Mutations in a nanobody designed against a Symploca glycerophosphodiester phosphodiesterase

The starting design was a 121-residue nanobody that sat across a loop-rich surface of its target, a glycerophosphodiester phosphodiesterase from an unclassified Symploca. All structures were modelled, and all effects on binding were predicted from those models rather than measured.

Target sequence: MNIAQLYKNQAIQLTAHRGSSMNAPENTMSAINLAIQEQADYVEIDVQQTKDSKLVVLHDSNLQRVAGIDQNIWELDYEELHQLDVGSWFDTKFAQERVPCLEEVIEAVKGKIKLNIELKLNSHEQELAPQVVKLVGEQKIVEQCVISSADYHTLLKVKALNPQLATGLIMPTAMAQVDELKVDFYSVQSLVATTDFINQAHALGREVHVWTINELTEMETFLNRRVDNIITDTPETLRGLLRLSHILH

Starting binder sequence: QLQLVESGGGLVQPGGSLRLSCAASGFTFSVYAMAWVRQPHGKGLEYIATIHPKPSHAWYSDSVKGRFTISRDNAKNTLYLQMNSLKPEDTAMYYCARLPDPGDIELIDYKGQGTQVTVSS

Structure prediction before any mutation:
């Protein structure tokens, strides 16, 4: 297949990192809905638990960055957390944004966009992986989502709980013996996603997802390296590049 | 080629002020989170402040909160740190840093050569 046919067939997938996080506050319903509107293939979200074990969408374990409150997620019940404004840090027009629960995100994305659920570990988990696997199964979105984590043991647990869930290891730096990892894809920082690494992954039948790519030149680089998925804060920019490539074909 | 060039360091008395600048080139400055980090002599890097690419949001370590202000001018590709009420403990080499992910402050992909700040009691 030549390069023009690859771009025309739209083989590459596009993931909105914490939603359309360049244009809306990360990990909020606004960012998720905007990713859908911008025609991303996946939205990626970070999942943690409150003190009362509610599954919520939040990247940091501390609320200071997005809510201005120096408290940890494991110190708050969901009702307390849900009162916090997590949008105004980005722009005051988002002052109504609250930390979503995972159920509400699943309801919003079901049938509309695929979901990459990152399991965030902070040593205060209360059966995080089992609860997420159970919810995804109950909501019947197993084929619409993938589970990612930087913790390989957690991914093995996910796979043991439901072998039909695709899993991906998040790799900020290169690792030896990646062929021995029992995962469906590697989610890697841009410096790891060399042509040789991508070719190795493809020879093993595994995908490479690269993060976080926000510049057009880097997007073109990874398209040329035939990465399977580009994770970006600006899905609008990447979608625009893909449409232009299709037109110029 | 990516460059981050810090300036504005110097010697200052306790209670004084300095303004640091960082000229960025070789990348699209406006789409990256940026940070200031510092290294006291003989110690590791200490995180100071981060600013989101859309410049309305910044956050700070506890050691500088209320005294330092990070800002950026995306049209000039320049990052700033206004340092007020300086203390001897603020003495360090100060570096401008690029963050590929604003929530992961330990993941720095580029750092400048730094500018020395010395607060002499």
């Amino acid at each position: 297949m030549n390069i023009a046919q690859l771009y025309k067939n739209q083989a590459i997938q596009l993931t909105a990192h914490r939603g359309s996080s360049m244009n809306a506050p990360e990990n909020t319903m606004s960012a998720i809905n905007l990713a859908i509107q911008e025609q991303a293939d996946y939205v990626e979200i970070d999942v943690q638990q409150t003190k009362d074990s509610k599954l919520v969408v939040l990247h940091d374990s501390n609320l200071q960055r997005v809510a201005g409150i120096d408290q940890n997620i494991w110190e708050l019940d969901y009702e307390e957390l849900h009162q916090l404004d997590v949008g105004s840090w980005f722009d005051t027009k988002f002052a109504q944004e609250r930390v979503p629960c995972l159920e509400e995100v699943i309801e919003a994305v079901k049938g509309k966009i695929k979901l990459n659920i990152e399991l965030k570990l902070n040593s205060h988990e209360q059966e995080l992986a089992p609860q997420v696997v159970k919810l995804v199964g109950e909501q019947k979105i197993v084929e619409q989502c993938v589970i990612s984590s930087a913790d390989y043991h957690t991914l093995l647990k996910v796979k043991a709980l439901n072998p039909q869930l695709a899993t991906g290891l998040i790799m900020p730096t290169a690792m030896a013996q990646v062929d021995e990892l029992k995962v469906d894809f590697y989610s890697v920082q841009s410096l790891v996603a060399t042509t040789d690494f991508i070719n190795q992954a493809h020879a093993l039948g595994r995908e490479v997802h690269v993060w976080t790519i926000n510049e057009l030149t880097e997007m073109e680089t990874f398209l040329n390296r035939r990465v399977d998925n580009i994770i970006t804060d600006t899905p609008e920019t990447l979608r625009g590049l893909l449409r232009l490539s299709h037109i110029l074909h | 080629q990516l460059q981050l060039v810090e300036s504005g360091g110097g010697l200052v008395q306790p209670g004084g002020s300095l303004r640091l600048s960082c000229a960025a080139s070789g990348f699209t400055f406006s789409v990256y989170a940026m940070a200031w980090v510092r290294q006291p002599h003989g110690k590791g890097l200490e995180y100071i402040a981060t600013i989101h690419p859309k410049p309305s949001h910044a956050w700070y370590s506890d050691s500088v909160k209320g005294r330092f202000t990070i800002s950026r001018d995306n049209a000039k590709n320049t990052l700033y740190l206004q340092m007020n009420s300086l203390k001897p403990e603020d003495t360090a080499m100060y570096y401008c840093a690029r963050l590929p992910d604003p929530g992961d402050i330990e993941l720095i992909d580029y750092k400048g050569q730094g500018t020395q700040v010395t607060v002499s009691s």

Residues were numbered sequentially along each chain, without an antibody numbering scheme. Binder Thr28 and Tyr32 made hydrogen bonds to target Glu215 and Glu218, respectively. Binder Val31, Pro53 and Lys54 gathered around target Met22, while binder His52, His57 and Trp59 covered target Trp89 and Arg65. Binder Asp101 formed a salt bridge with target Arg18, and binder Leu107 rested against target Trp211.

Each mutant was made from, and compared with, the best design up to that point, called the reference.

1. Versus the reference, the L107Q mutant was predicted to be the weaker binder. Binder Leu107 had lain against Trp211 on a target strand, whereas glutamine met Pro172 in a target loop. A polar amide was probably a poorer partner for the indole ring than leucine's hydrocarbon side chain. Leucine was retained.

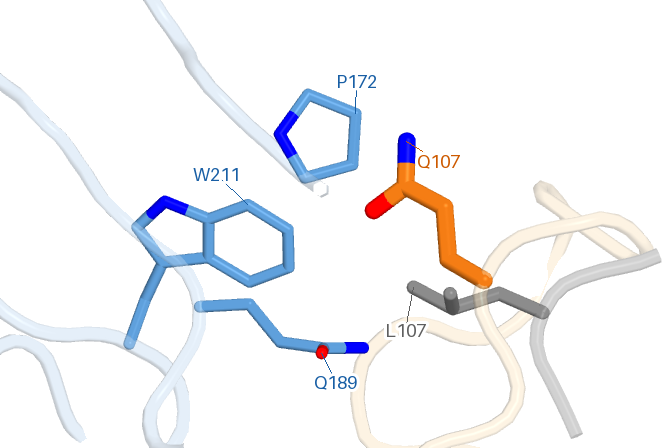
L107Q is shown near target Pro172, Gln189 and Trp211, with the old side chain gray, the new one orange and target residues blue. In every panel, a dashed line is a polar contact in that particular model; the text counts only contacts that most of the models share.

2. The mutation S56N left the binder's modelled hold on the target neither tighter nor looser. Binder Ser56 had only grazed target Trp89, and asparagine found no steady partner. Both polar side chains appeared to contribute little, and the reference stood.

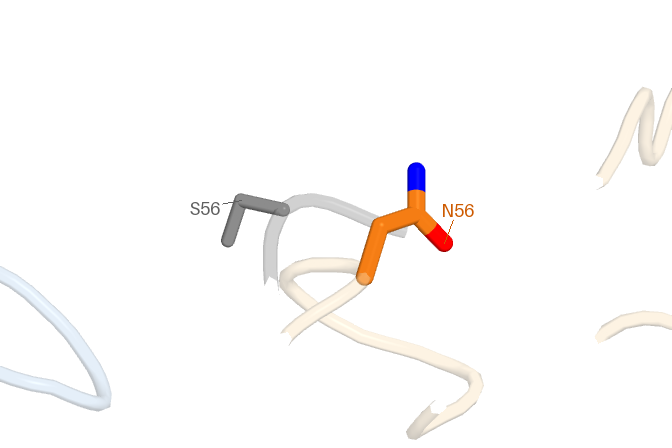
S56N is shown with the old binder laid onto the new pose and no target residue close enough to draw.

3. W59L was predicted to be favorable for binding. Binder Trp59 had contacted target Arg65, while leucine lay against both Arg65 and its helical neighbor Gln64. The smaller, branched side chain may have fitted their aliphatic portions better than a broad, rigid ring. This mutant became the reference.

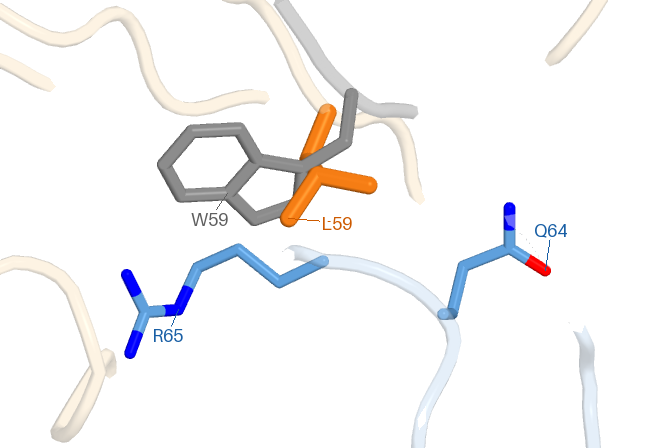
W59L is shown beside target Gln64 and Arg65.

4. The computed binding outcome for Y32R, relative to the reference, was a wash. The hydrogen bond from binder Tyr32 to target Glu218 became a salt bridge. Charged groups are costly to remove from water, which may have cancelled the added attraction. Tyrosine was kept.

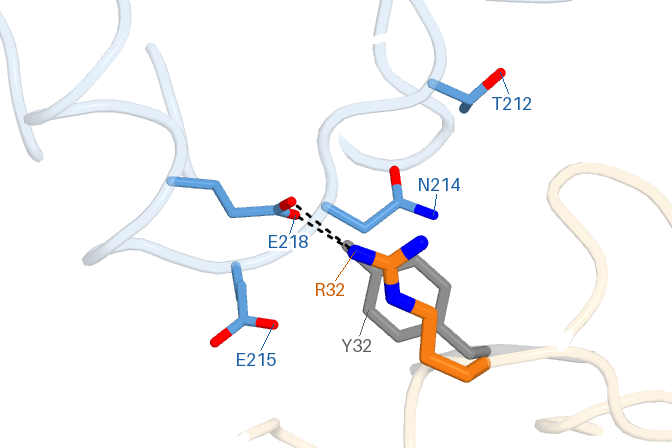
Y32R is shown with target Thr212, Asn214, Glu215 and Glu218.

5. Against the reference, the mutant combining Y32H, D101G and G103H was predicted to bind far more weakly. It could not be placed reliably, so its contacts were unknown. Glycine removed the binder carboxylate that had paired with target Arg18, and His32 may have fallen short of target Glu218. Binder His103 added bulk where glycine had skimmed target His59, Asp60 and Arg65. Any of these could have contributed, and none was kept.

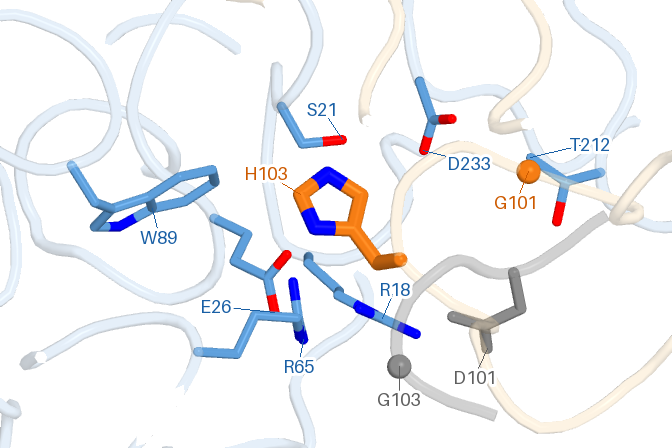
G103H and D101G are laid onto the earlier design's pose, near target residues including Arg18, Arg65, Trp89 and Thr212.

6. With P102A, the binder's predicted hold became tighter. Binder Pro102 had only brushed target Arg65, whereas alanine made a backbone hydrogen bond to target Arg18. Removing the proline ring plausibly let the loop turn its backbone toward the arginine. The gain came despite loss of the backbone hydrogen bond from binder Thr28 to target Glu215, and P102A was carried forward with W59L.

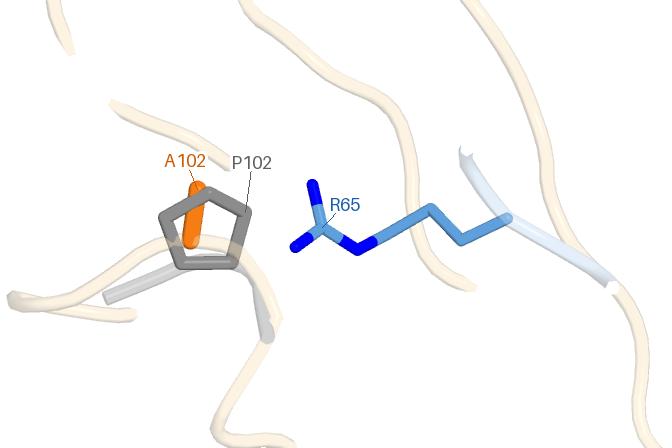
P102A is shown next to target Arg65.

7. L59W was computed to be strongly unfavorable for binding. The restored tryptophan kept contact with target Arg65 but not Gln64, and the hydrogen bond between binder Ala102 and target Arg18 also disappeared. The large ring may therefore have disturbed the seating of the binder beyond its own site. The reference kept leucine.

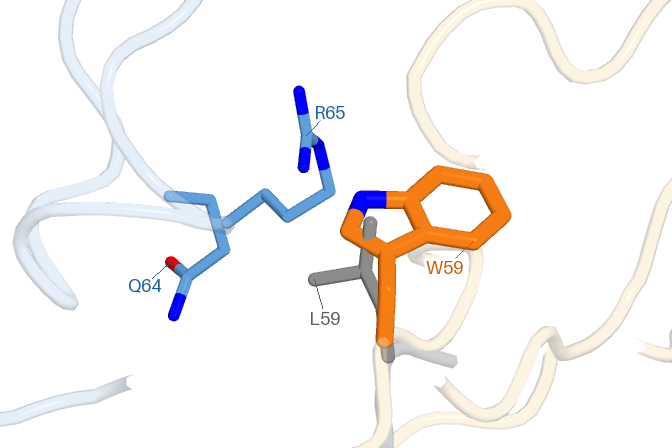
L59W is shown with target Gln64 and Arg65.

8. The predicted outcome for K54F was a large loss of binding. In the reference, binder Lys54 made only glancing contact with target Met22 and Phe90. These hydrophobic residues might have seemed natural partners for phenylalanine, but the mutant had no dependable pose, and the contacts did not explain the loss. Lysine was retained.

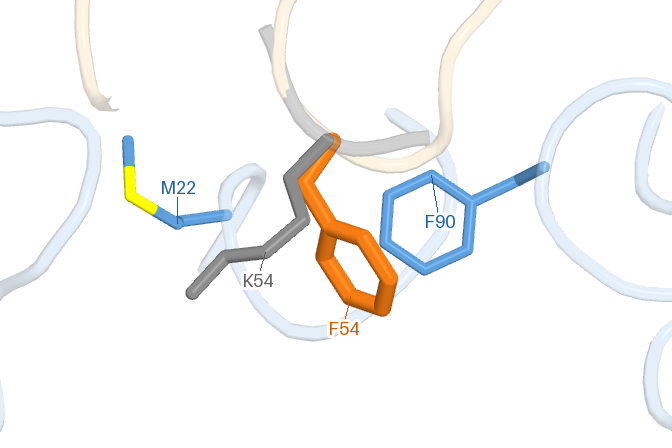
K54F is superimposed on the earlier design's pose beside target Met22 and Phe90.

9. Versus the reference, the mutant carrying P55S, S56G and P100V was predicted to be the stronger binder. Binder Ser55 preserved proline's contact with target Phe90, and position 56 still had no steady partner. Binder Val100 gave up a backbone hydrogen bond to target Thr212 but reached Trp211 as well as Gln189.

Elsewhere, binder Thr28 regained its hydrogen bond to target Glu215, binder Tyr32 settled against that same glutamate, and binder His52 met target Phe90. Binder Asp101 lost its salt bridge to target Arg18. Added hydrophobic contact was a plausible source of the gain, although this mutant alone could not separate the mutations. All three entered the reference.

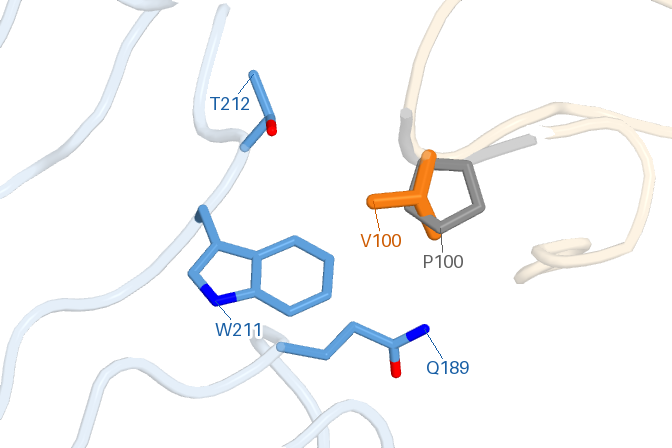
P100V is shown with target Gln189, Trp211 and Thr212.

10. Together, F27L, P53N and L59I loosened the modelled hold on the target. Binder Asn53 lost proline's contact with target Met22, and binder Ile59 lost leucine's contact with target Arg65. Binder position 27 remained marginal, while Tyr32 lost its hydrogen bond to target Glu218. New salt bridges, from binder Arg98 and Asp101 to target Glu218 and Arg18 respectively, apparently did not make up for these and other losses. The set was discarded.

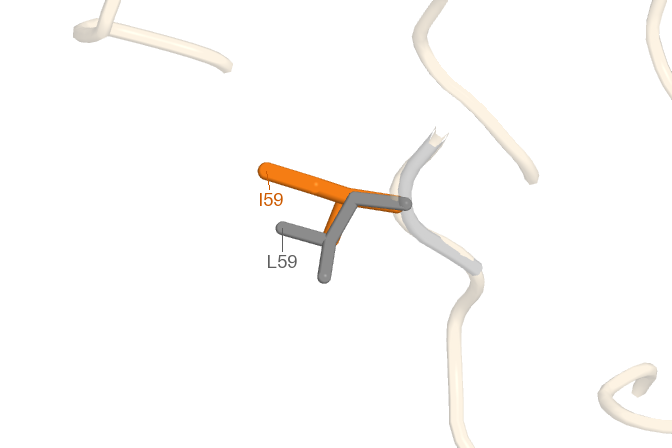
L59I is shown with the old binder laid onto the new pose, without any target residue near enough to draw.

11. The combination of S55P, V100L and A102P was predicted to be unfavorable for binding. Binder Pro55 still met target Phe90, but binder Leu100 held target Gln189 without reaching Trp211, and binder Pro102 lacked the backbone hydrogen bond to target Arg18. Binder Asp101 returned to that arginine, leaving target His17 and Thr212. The contacts pointed toward the rearranged loop around position 100 without isolating a cause, and the reference was unchanged.

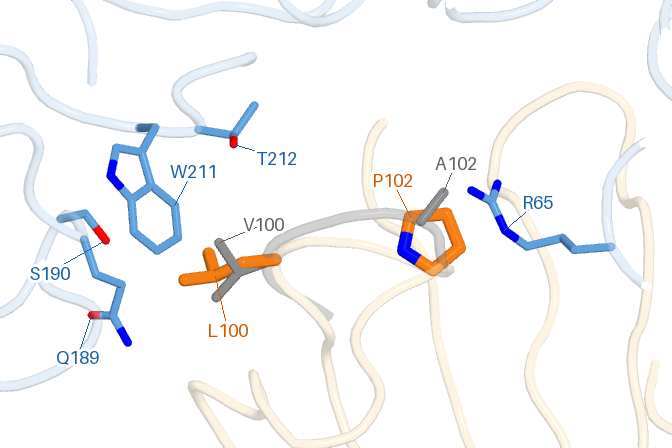
V100L and A102P are shown with target Arg65, Gln189, Ser190, Trp211 and Thr212.

12. For Y32R, R98P and G103P together, the computed binding outcome was a large loss. No reliable complex emerged. In the reference, binder Tyr32 had hydrogen-bonded to target Glu215 and Glu218, while binder Arg98 and Gly103 had hardly touched the target. Because Y32R alone had been neutral in an earlier reference, backbone strain from the prolines was a reasonable but unproven explanation. None was adopted.

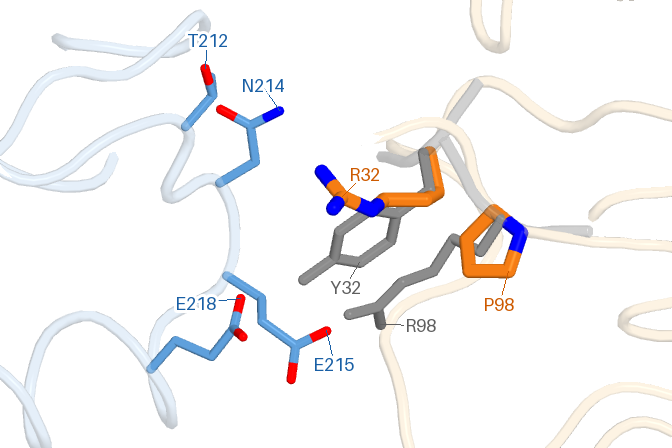
Y32R and R98P are laid onto the earlier design's pose near target Thr212, Asn214, Glu215 and Glu218.

13. Compared with the reference, the mutant with Y32K, H57Y and D101F was predicted to be a far weaker binder. Its placement was uncertain, but each mutation replaced a hydrogen-bonding residue. Binder Tyr32 had engaged the target glutamates, binder His57 the backbone of target Arg65, and binder Asp101 target Thr212. Disruption of these polar contacts probably mattered, though the blame could not be apportioned. The mutant was set aside.

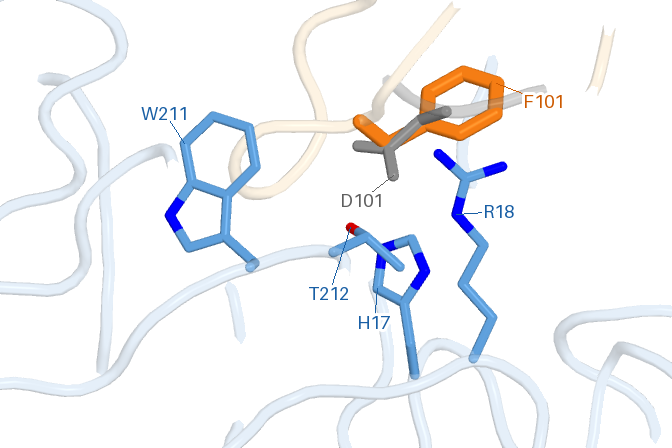
D101F is superimposed on the earlier design's pose with target His17, Arg18, Trp211 and Thr212.

14. The mutation V100P made the predicted hold much looser. Proline recovered the backbone hydrogen bond to target Thr212 but lost Trp211. Binder Tyr32 also separated from target Glu215, and binder Asp101 exchanged contact with target His17 for the Arg18 salt bridge. This single reversion showed that valine mattered in the modelled interface, probably through both its own hydrophobic contact and the positioning of other residues. Valine stayed.

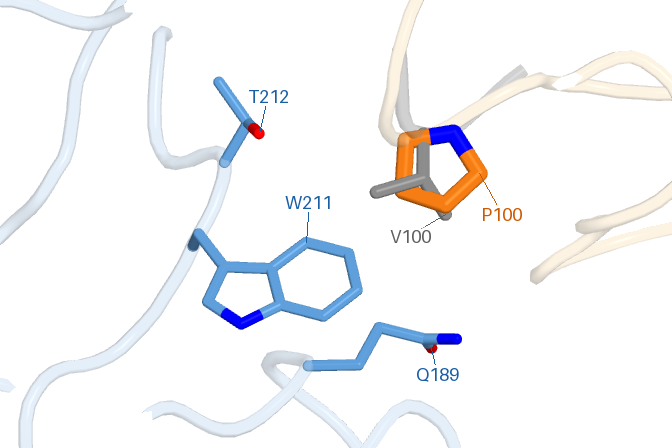
V100P is shown beside target Gln189, Trp211 and Thr212.

15. S55L, L59W and D101L were jointly predicted to be very unfavorable for binding. The mutant had no trustworthy pose. Binder Ser55 had lain against target Phe90, binder Leu59 against target Arg65, and binder Asp101 against target His17. Tryptophan at 59 had already fared poorly alone, and leucine at 101 put a nonpolar group in polar surroundings, so either could have contributed. The effect of S55L was unresolved, and the reference stood.

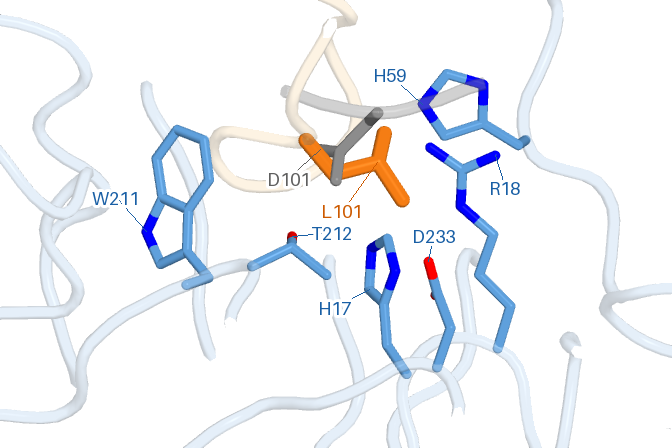
D101L is laid onto the earlier design's pose among target residues including His17, Arg18, Trp211 and Thr212.

16. The modelled binding outcome for L107I was a large loss against the reference. Binder Leu107 had rested on target Trp211, and the isoleucine mutant could not be positioned with confidence. Isoleucine is similarly hydrophobic but branches closer to the backbone, which suggested a requirement for shape, although no contacts were available to confirm it. Leucine was kept.

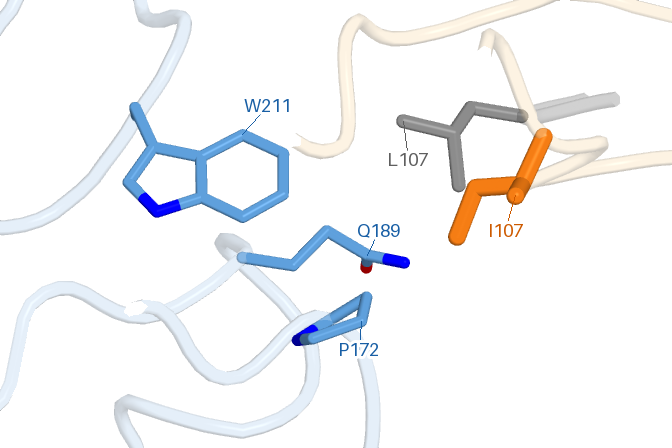
L107I is shown with target Pro172, Gln189 and Trp211.

17. Versus the reference, the D101E mutant was predicted to bind more weakly. The longer side chain stayed against target His17, added a hydrogen bond to it and formed a salt bridge with target Arg18. However, the hydrogen bond to target Thr212 was lost, as was that from binder Tyr32 to target Glu215. Aspartate's shorter reach seemed to suit the interface as a whole, and it was retained.

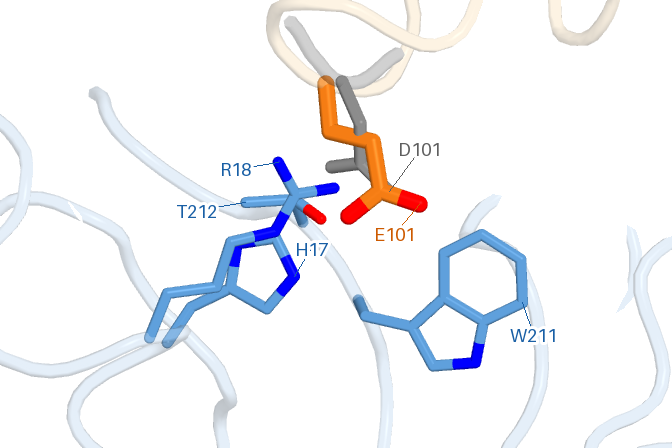
D101E is shown with target His17, Arg18, Trp211 and Thr212.

The best design was mutant 9, which carried P55S, S56G, W59L, P100V and P102A. It was predicted to bind far better than the starting design, and its interface was modelled with confidence.

Final binder sequence: QLQLVESGGGLVQPGGSLRLSCAASGFTFSVYAMAWVRQPHGKGLEYIATIHPKSGHALYSDSVKGRFTISRDNAKNTLYLQMNSLKPEDTAMYYCARLVDAGDIELIDYKGQGTQVTVSS

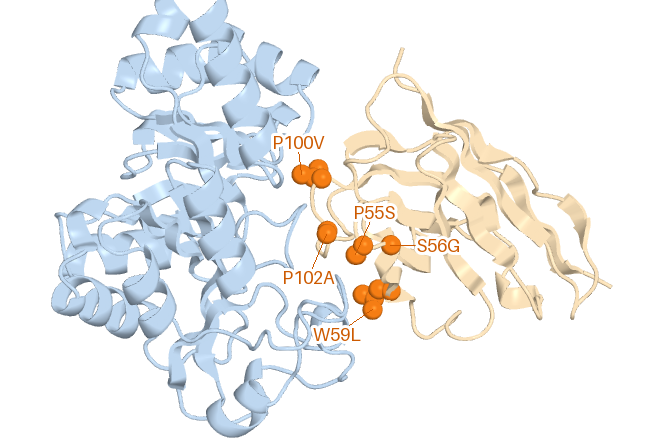
The final complex is shown with the target pale blue, the binder pale orange and the side chains that differ from the start as orange spheres.

Overall, the predictions favored closely fitted aliphatic side chains: binder Val100 and Leu107 against target Trp211, and binder Leu59 against target Arg65. Around target His17, Arg18 and Thr212, they favored a short acidic residue at binder position 101 and alanine rather than proline at 102. In the final model, target Arg18 was engaged by the backbone of binder Ala102 and by a salt bridge from binder Asp104, which was never varied.

Binder Thr28, Val31 and Tyr32 supplied hydrogen bonds to the target stretch from Asn214 to Glu218, where a positive charge at position 32 brought no predicted advantage. Binder His52, Pro53, Ser55 and His57 covered the hydrophobic target residues Met22, Trp89 and Phe90, although their individual requirements were not isolated.

The predictions argued against tryptophan at binder position 59, phenylalanine at 54, proline at 100 or 102, glutamate at 101, and glutamine or isoleucine at 107. They favored preserving snug hydrophobic contacts and the surrounding hydrogen bonds over gaining salt bridges at their expense.